Student: A tryptophan stands out among the helices of this site. The target is an ECF-like RNA polymerase sigma-70 protein from Rhodopirellula baltica: MSSGNSIQEEERNQNFVRLVSQNDTAIRLYVRSLMVTNDGVDDVYQETMLECWRKFSTFREDPEKNDVNQFLRWACAIARYKVLRRKRDYSRDKLVFHVEVIERLAAGANEQAEQWREKSAAVEKCLSEMEDASRNLLLSVHRPGESVAEIARRTGKKARQLYYKIDGLRTILLQCVQRRMLEDCTS

The starting design is a 63-residue minibinder: NSEEELKKRHLDMITKVTFIRLEQQEEKKKNGGKLSPEIIEAFDAMIAAAKEEFEDFLEKLKQ

Here is the predicted structure of the unmutated complex.
Amino acid sequence: MSSGNSIQEEERNQNFVRLVSQNDTAIRLYVRSLMVTNDGVDDVYQETMLECWRKFSTFREDPEKNDVNQFLRWACAIARYKVLRRKRDYSRDKLVFHVEVIERLAAGANEQAEQWREKSAAVEKCLSEMEDASRNLLLSVHRPGESVAEIARRTGKKARQLYYKIDGLRTILLQCVQRRMLEDCTS
Amino acid sequence: NSEEELKKRHLDMITKVTFIRLEQQEEKKKNGGKLSPEIIEAFDAMIAAAKEEFEDFLEKLKQ
């Protein structure tokens, strides 16, 4: 092993460490944004860093691009791949569905405005068909700062009874919406 | 007018949560009534994200 190769490898190692330290927080936030829970975020981050290290010789900054975040985007692309591959290792059918569900929800309503309007109308119609007290109860638990315990205290009702009623109302809503969406599909 | 926007945003959040739960039910049926813990956590995270979007809107209204 020549000393020239050792020096070049040491300079590359130092450059990698510097780039990682400059982007560590952003890469961790990106991994967290892709993960379902905080469990496994550190593991995915470590797996990402190891892959970035293995592929660092292929990372090249384009000096013609005025983009100081080229390493960050390159590392985040590897992180995204690691998250998606991790889910596929558990179950291929489930991993494929998981990715499709996430992508569908992330794509937003802009490209499917008519479909979103139909979904929203079905939910609004089903809510309007509920008794006013039941609808108001179901809507109130979706407000920030509201809890079943808070509602029970305010109304003088037992929290356990409210929990079961709310759960039942959610089931009624789901069944109503499912039925209405099927009726639209029968034509 | 801000009352109407609040109602719309609330309905949007409920709509997102409702269809996420419907998708979860369909996935469960496809898998013999079972979902892995990872898939359950994915659906829970998507529901939480929809609720956080509404909470972020409400925080902006307070400002």
């Amino acid at each position: 092993m020549s000393s020239g190769n050792s020096i070049q490898e040491e300079e590359r190692n130092q450059n990698f460490v510097r780039l990682v330290s400059q982007n560590d927080t952003a890469i961790r936030l990106y991994v967290r944004s892709l993960m379902v829970t905080n469990d496994g975020v550190d593991d995915v981050y470590q797996e990402t860093m190891l892959e970035c290290w293995r592929k660092f010789s292929t990372f090249r900054e384009d000096p013609e691009k005025n983009d100081v975040n080229q390493f960050l985007r390159w590392a985040c692309a590897i992180a995204r791949y690691k998250v998606l591959r991790r889910k596929r290792d558990y179950s291929r059918d489930k991993l494929v569905f998981h990715v499709e569900v996430i992508e569908r929800l992330a794509a937003g309503a802009n490209e499917q405005a008519e479909q979103w309007r139909e979904k929203s109308a079905a939910v609004e119609k089903c809510l309007s068909e509920m008794e006013d007290a039941s609808r108001n109860l179901l809507l109130s638990v979706h407000r920030p700062g509201e809890s079943v315990a808070e509602i029970a205290r305010r109304t003088g009702k037992k929290a356990r009874q409210l929990y079961y009623k709310i759960d039942g109302l959610r089931t009624i809503l789901l069944q109503c919406v499912q039925r209405r969406m099927l009726e639209d599909c029968t034509s | 007018n801000s009352e109407e926007e609040l109602k719309k945003r609330h309905l949007d959040m409920i709509t997102k949560v409702t269809f996420i739960r419907l998708e979860q039910q369909e996935e469960k049926k496809k898998n013999g009534g079972k979902l892995s813990p990872e898939i359950i956590e994915a659906f829970d995270a998507m529901i939480a994200a929809a609720k956080e979007e509404f909470e972020d809107f409400l925080e902006k209204l307070k400002q």

How should I read the outcomes?

Tutor: Every structure and binding effect here is inferred by computation, not observed. Mutations are always in the binder, and each candidate is built on and compared with the current lead.

Student: What does L11A/F19M/E27K do?

Tutor: Predicted affinity is far lower, and no reliable binding arrangement emerges. In the binder's first helix, L11 originally rests against target V123 and E124, and F19 against target K119, V177 and M181, while E27 has no steady partner. Lost hydrophobic contact is a plausible cause.

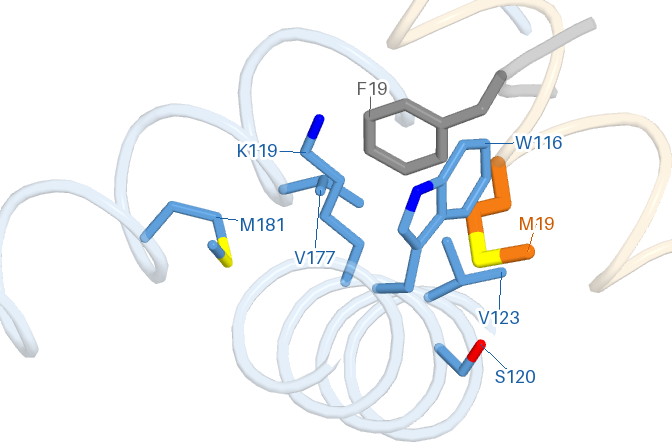
F19M, with the old side chain gray, the new one orange, and target residues including K119, V177 and M181 blue. These views use one predicted model apiece and draw its polar contacts as dashes; the description keeps to bonds found in a majority of the models.

Student: And E55A?

Tutor: It is predicted to be helpful and becomes the current lead. Alanine keeps the second helix's contact with target P144, and binder D12 gains a hydrogen bond to target W116. A small nonpolar group may suit the proline ring better than a charged one.

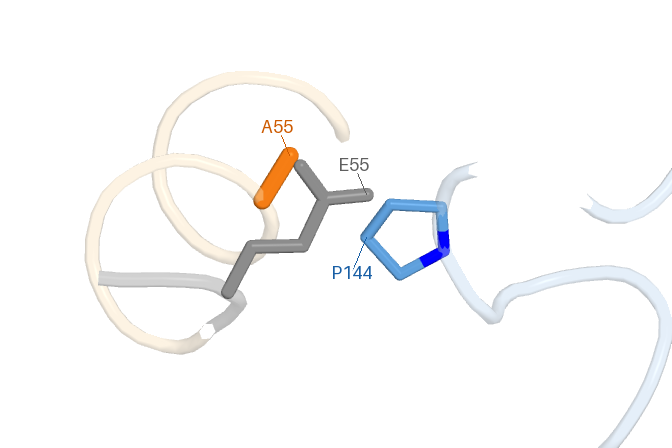
E55A beside target P144.

Student: What about L11Q/K16P/I39T?

Tutor: This is predicted to be very harmful, leaving no dependable complex. In the lead, L11, K16 and I39 touch target V123, W116 and F97, respectively. Two hydrophobic side chains turn polar, and proline may disrupt the first helix.

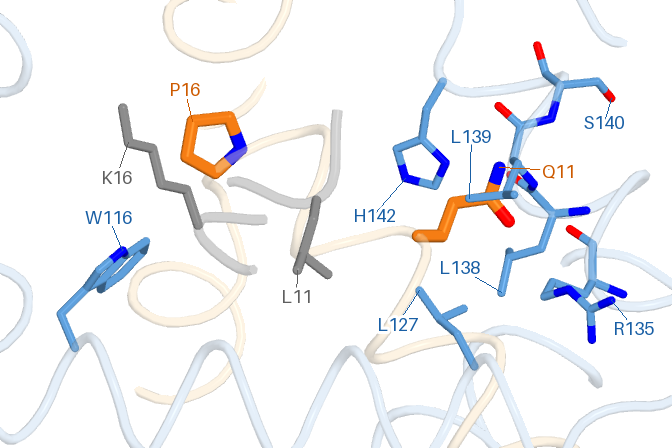
L11Q/K16P overlaid on the earlier pose, with target W116, L127 and L139.

Student: How does F19Y/E53W fare?

Tutor: Its predicted affinity is lower. Tyrosine keeps phenylalanine's target neighbors, K119, V177 and M181, and position 53 has no steady partner either way. Binder K51 gains contact with target H142, while binder I20 loses target L105. The added hydroxyl may suit this largely greasy patch poorly, though its effect is not isolated.

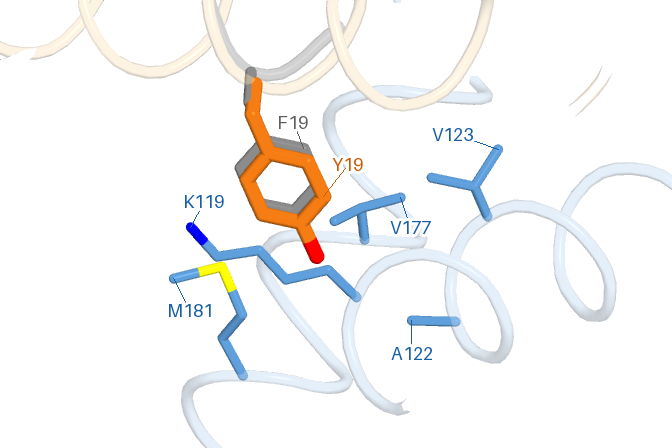
F19Y among target K119, V177 and M181.

Student: What happens with R21E/A42S/F54I?

Tutor: Predicted affinity is much lower, with no trustworthy placement. The lead has R21 by target R170 and L174, A42 by target H98, and F54 on target P144. Glutamate could relieve repulsion between the arginines, but the loss of nonpolar contacts may outweigh that.

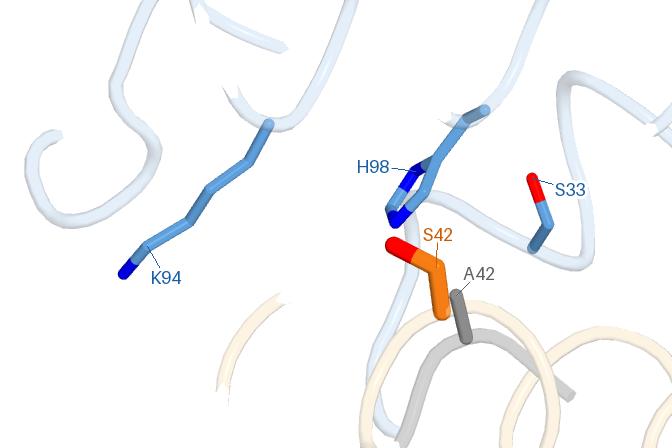
A42S overlaid on the earlier pose, near target S33, K94 and H98.

Student: And H10K alone?

Tutor: It is predicted to be harmless, without displacing the lead. Lysine only grazes target L139, where histidine sits snugly. New contacts may compensate: binder V17 meets target H142, binder Q25 meets target L174, and binder K51 hydrogen-bonds to the backbone of target V141.

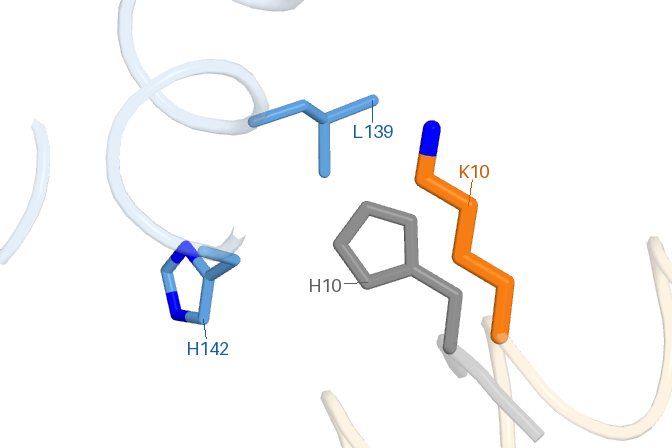
H10K beside target L139 and H142.

Student: What comes of L11F/E27D/F43S?

Tutor: The combination is predicted to be very harmful, and the binder has no convincing position. Phenylalanine may crowd L11's place by target V123, aspartate shortens E27's reach toward target F97, and serine removes the ring touching target V101. Their effects cannot be separated.

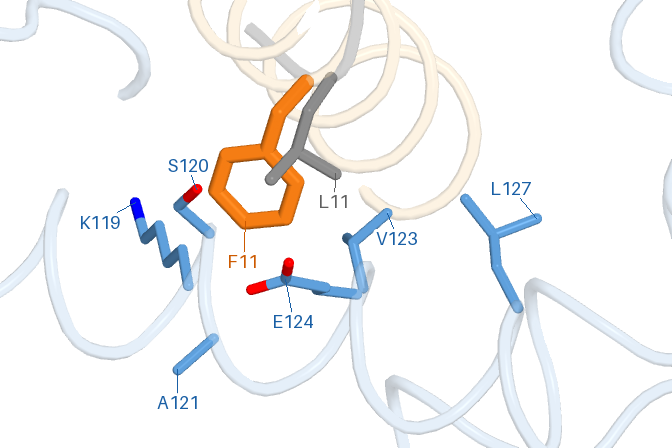
L11F overlaid on the earlier pose, near target V123, E124 and L127.

Student: How about F19S/A42G?

Tutor: Predicted affinity is lower. Serine retains target K119 but loses V177 and M181, while glycine gives up target H98 and merely brushes F97. Binder D12's hydrogen bond to target W116 and binder A45's contact with target S33 also disappear. The smaller residues probably leave the interface underfilled.

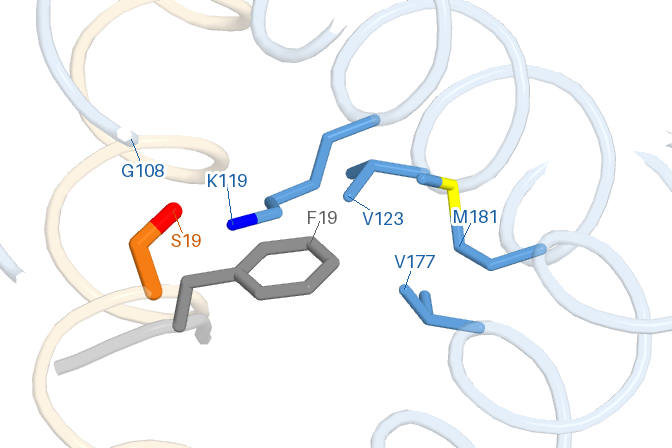
F19S with target K119, V177 and M181.

Student: What does R21D/E27F/F43Q give?

Tutor: It is predicted to be harmful. D21 replaces repulsion with a salt bridge to target R170, but positions 27 and 43 lose target F97 and V101. The binder shifts, also losing D12's hydrogen bond to target W116, I20's contact with target L105 and E23's salt bridge to target R104. One attractive charge pair apparently cannot repay those losses.

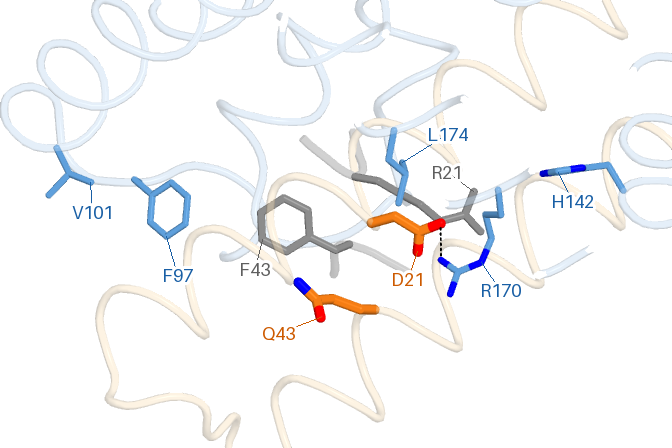
R21D/F43Q with target R170, L174, F97 and V101.

Student: And H10F/E53A?

Tutor: Predicted affinity is higher, making this the current lead, with E55A retained. Phenylalanine keeps histidine's contact with target L139 and adds H142, which binder K51 now touches too. Binder L11, A45 and M46 lose target V123, S33 and I102, respectively. The nonpolar ring may fit its patch better, but A53, though without a steady target contact, could help by favoring a helix.

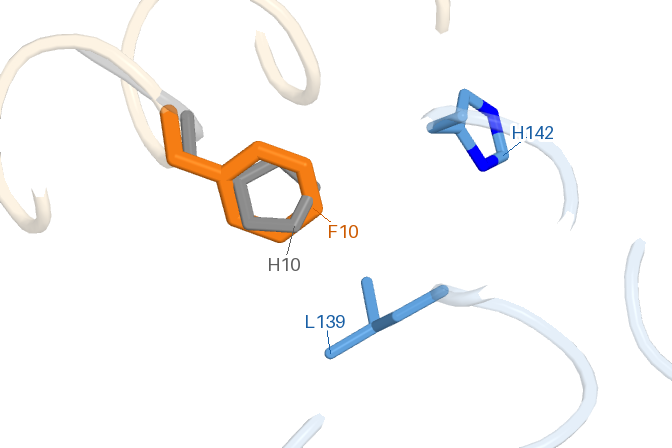
H10F beside target L139 and H142.

Student: What about F10K/E27N?

Tutor: Together they are predicted to be very harmful, with no reliable complex. They remove the ring against target L139 and H142 and the salt bridge E27 now makes with target R104. Since lysine is tolerated in place of H10 in the previous lead, its presence alone may not explain so large a drop.

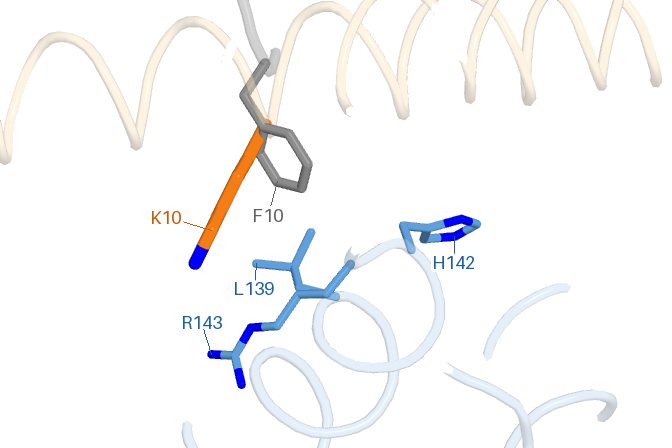
F10K with target L139, H142 and R143.

Student: What is the effect of L22N?

Tutor: Predicted affinity is far lower from this mutation alone, and the binder cannot be placed with confidence. Leucine nestles against target L174, V177 and Q178. Asparagine's polar amide is probably a poor substitute on that mostly hydrophobic surface.

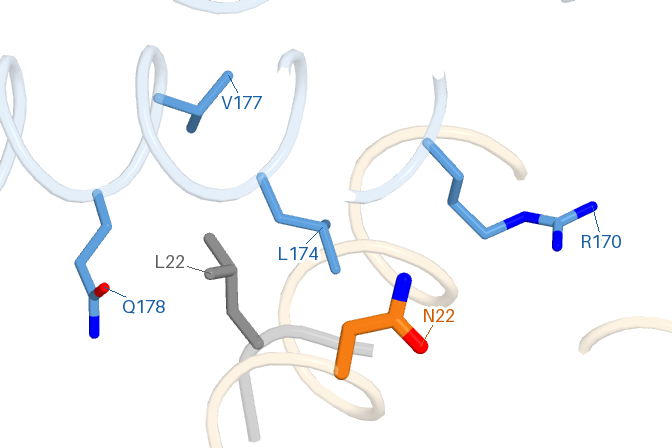
L22N overlaid on the earlier pose, near target L174, V177 and Q178.

Student: How does N1S/K51E/F57W compare?

Tutor: It is predicted to be helpful, and all three mutations join the current lead. Where K51 simply leans on target H142, glutamate forms a hydrogen bond to it. That may explain the gain, although positions 1 and 57, without steady target contacts before or after, could act through the binder's fold.

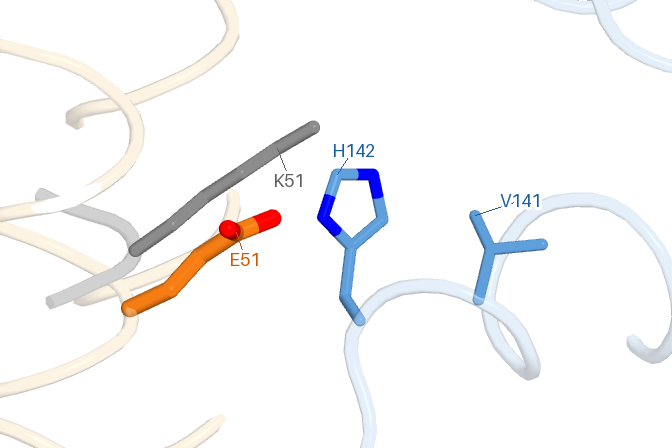
K51E beside target V141 and H142.

Student: And E3K/E52K/L61F?

Tutor: Predicted affinity is about the same, so the lead stays. Positions 3 and 61 remain off the interface, while position 52 loses its salt bridge to target R32. Binder E26's hydrogen bond to target Q178 and binder A49's contact with R32 also go. The contacts do not explain why this costs so little.

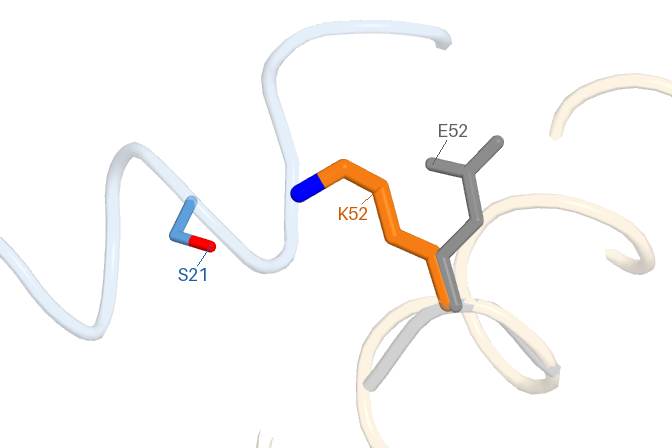
E52K with target S21, the old binder overlaid on the new pose.

Student: What happens with L11D/F19Y/F43A?

Tutor: This candidate has much lower predicted affinity and no credible binding arrangement. Aspartate may be repelled by target E124, which L11 touches. Tyrosine adds a hydroxyl where F19 meets target V177 and M181, and alanine removes a ring that grazes target V101. Any of these could contribute.

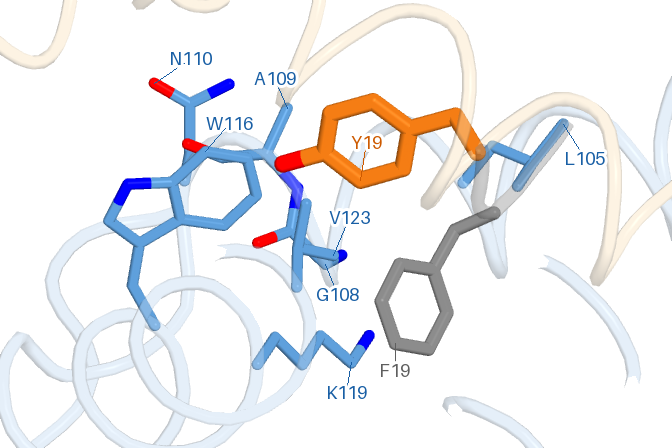
F19Y overlaid on the earlier pose, with target W116, K119 and V123.

Student: And E52K by itself?

Tutor: It is predicted to be harmless, leaving the lead unchanged. The salt bridge to target R32 gives way to faint contacts with target R32 and N38. Both candidates carrying E52K suggest that this bridge is dispensable.

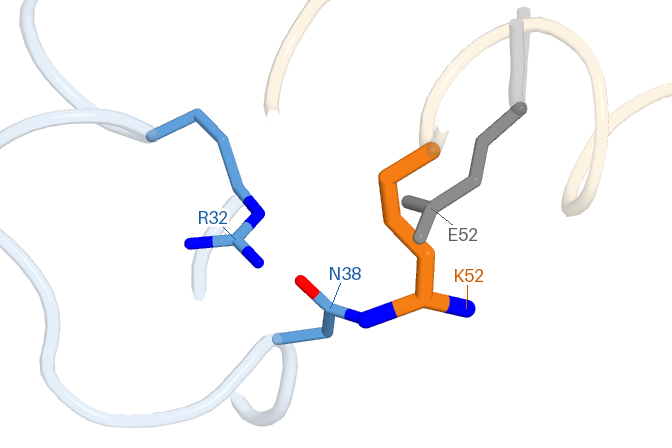
E52K near target R32 and N38.

Student: Which design comes out best overall?

Tutor: The one carrying N1S/H10F/K51E/E53A/E55A/F57W, with a confidently modelled interface and far higher predicted affinity than the start: SSEEELKKRFLDMITKVTFIRLEQQEEKKKNGGKLSPEIIEAFDAMIAAAEEAFADWLEKLKQ

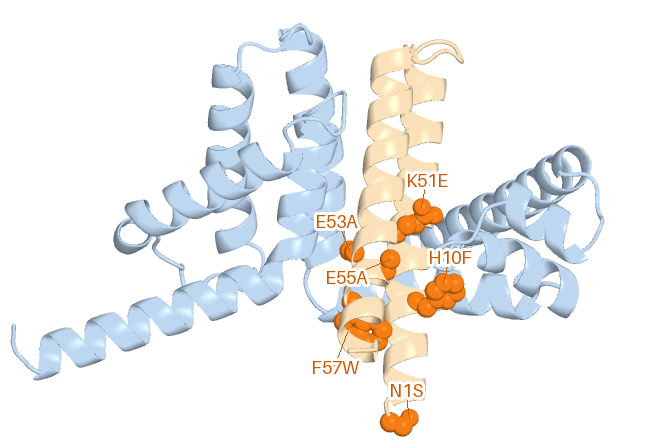
The final complex, with the target pale blue, the binder pale orange, and side chains that differ from the start as orange spheres.

Student: So what does this target want from a binder?

Tutor: The predictions favor a first helix with a hydrophobic face: F10 against target L139 and H142, F19 against target K119, V177 and M181, and L22 against target L174 and V177. Of these, L22 has the clearest evidence. L11 also seems worth keeping, though it is only ever replaced alongside other residues. Binder D12, T15 and K16 surround the target's tryptophan, W116, while binder E23 and E27 pair with target R104.

On the second helix, the predictions favor small, nonpolar A55 alongside F54 at target P144, and a hydrogen-bonding E51 at target H142. Binder position 52 accepts either charge. They argue against a polar residue at 22 and, less directly, against hydroxyl-bearing replacements for F19, proline within the first helix, and gaining one salt bridge at the expense of surrounding contacts.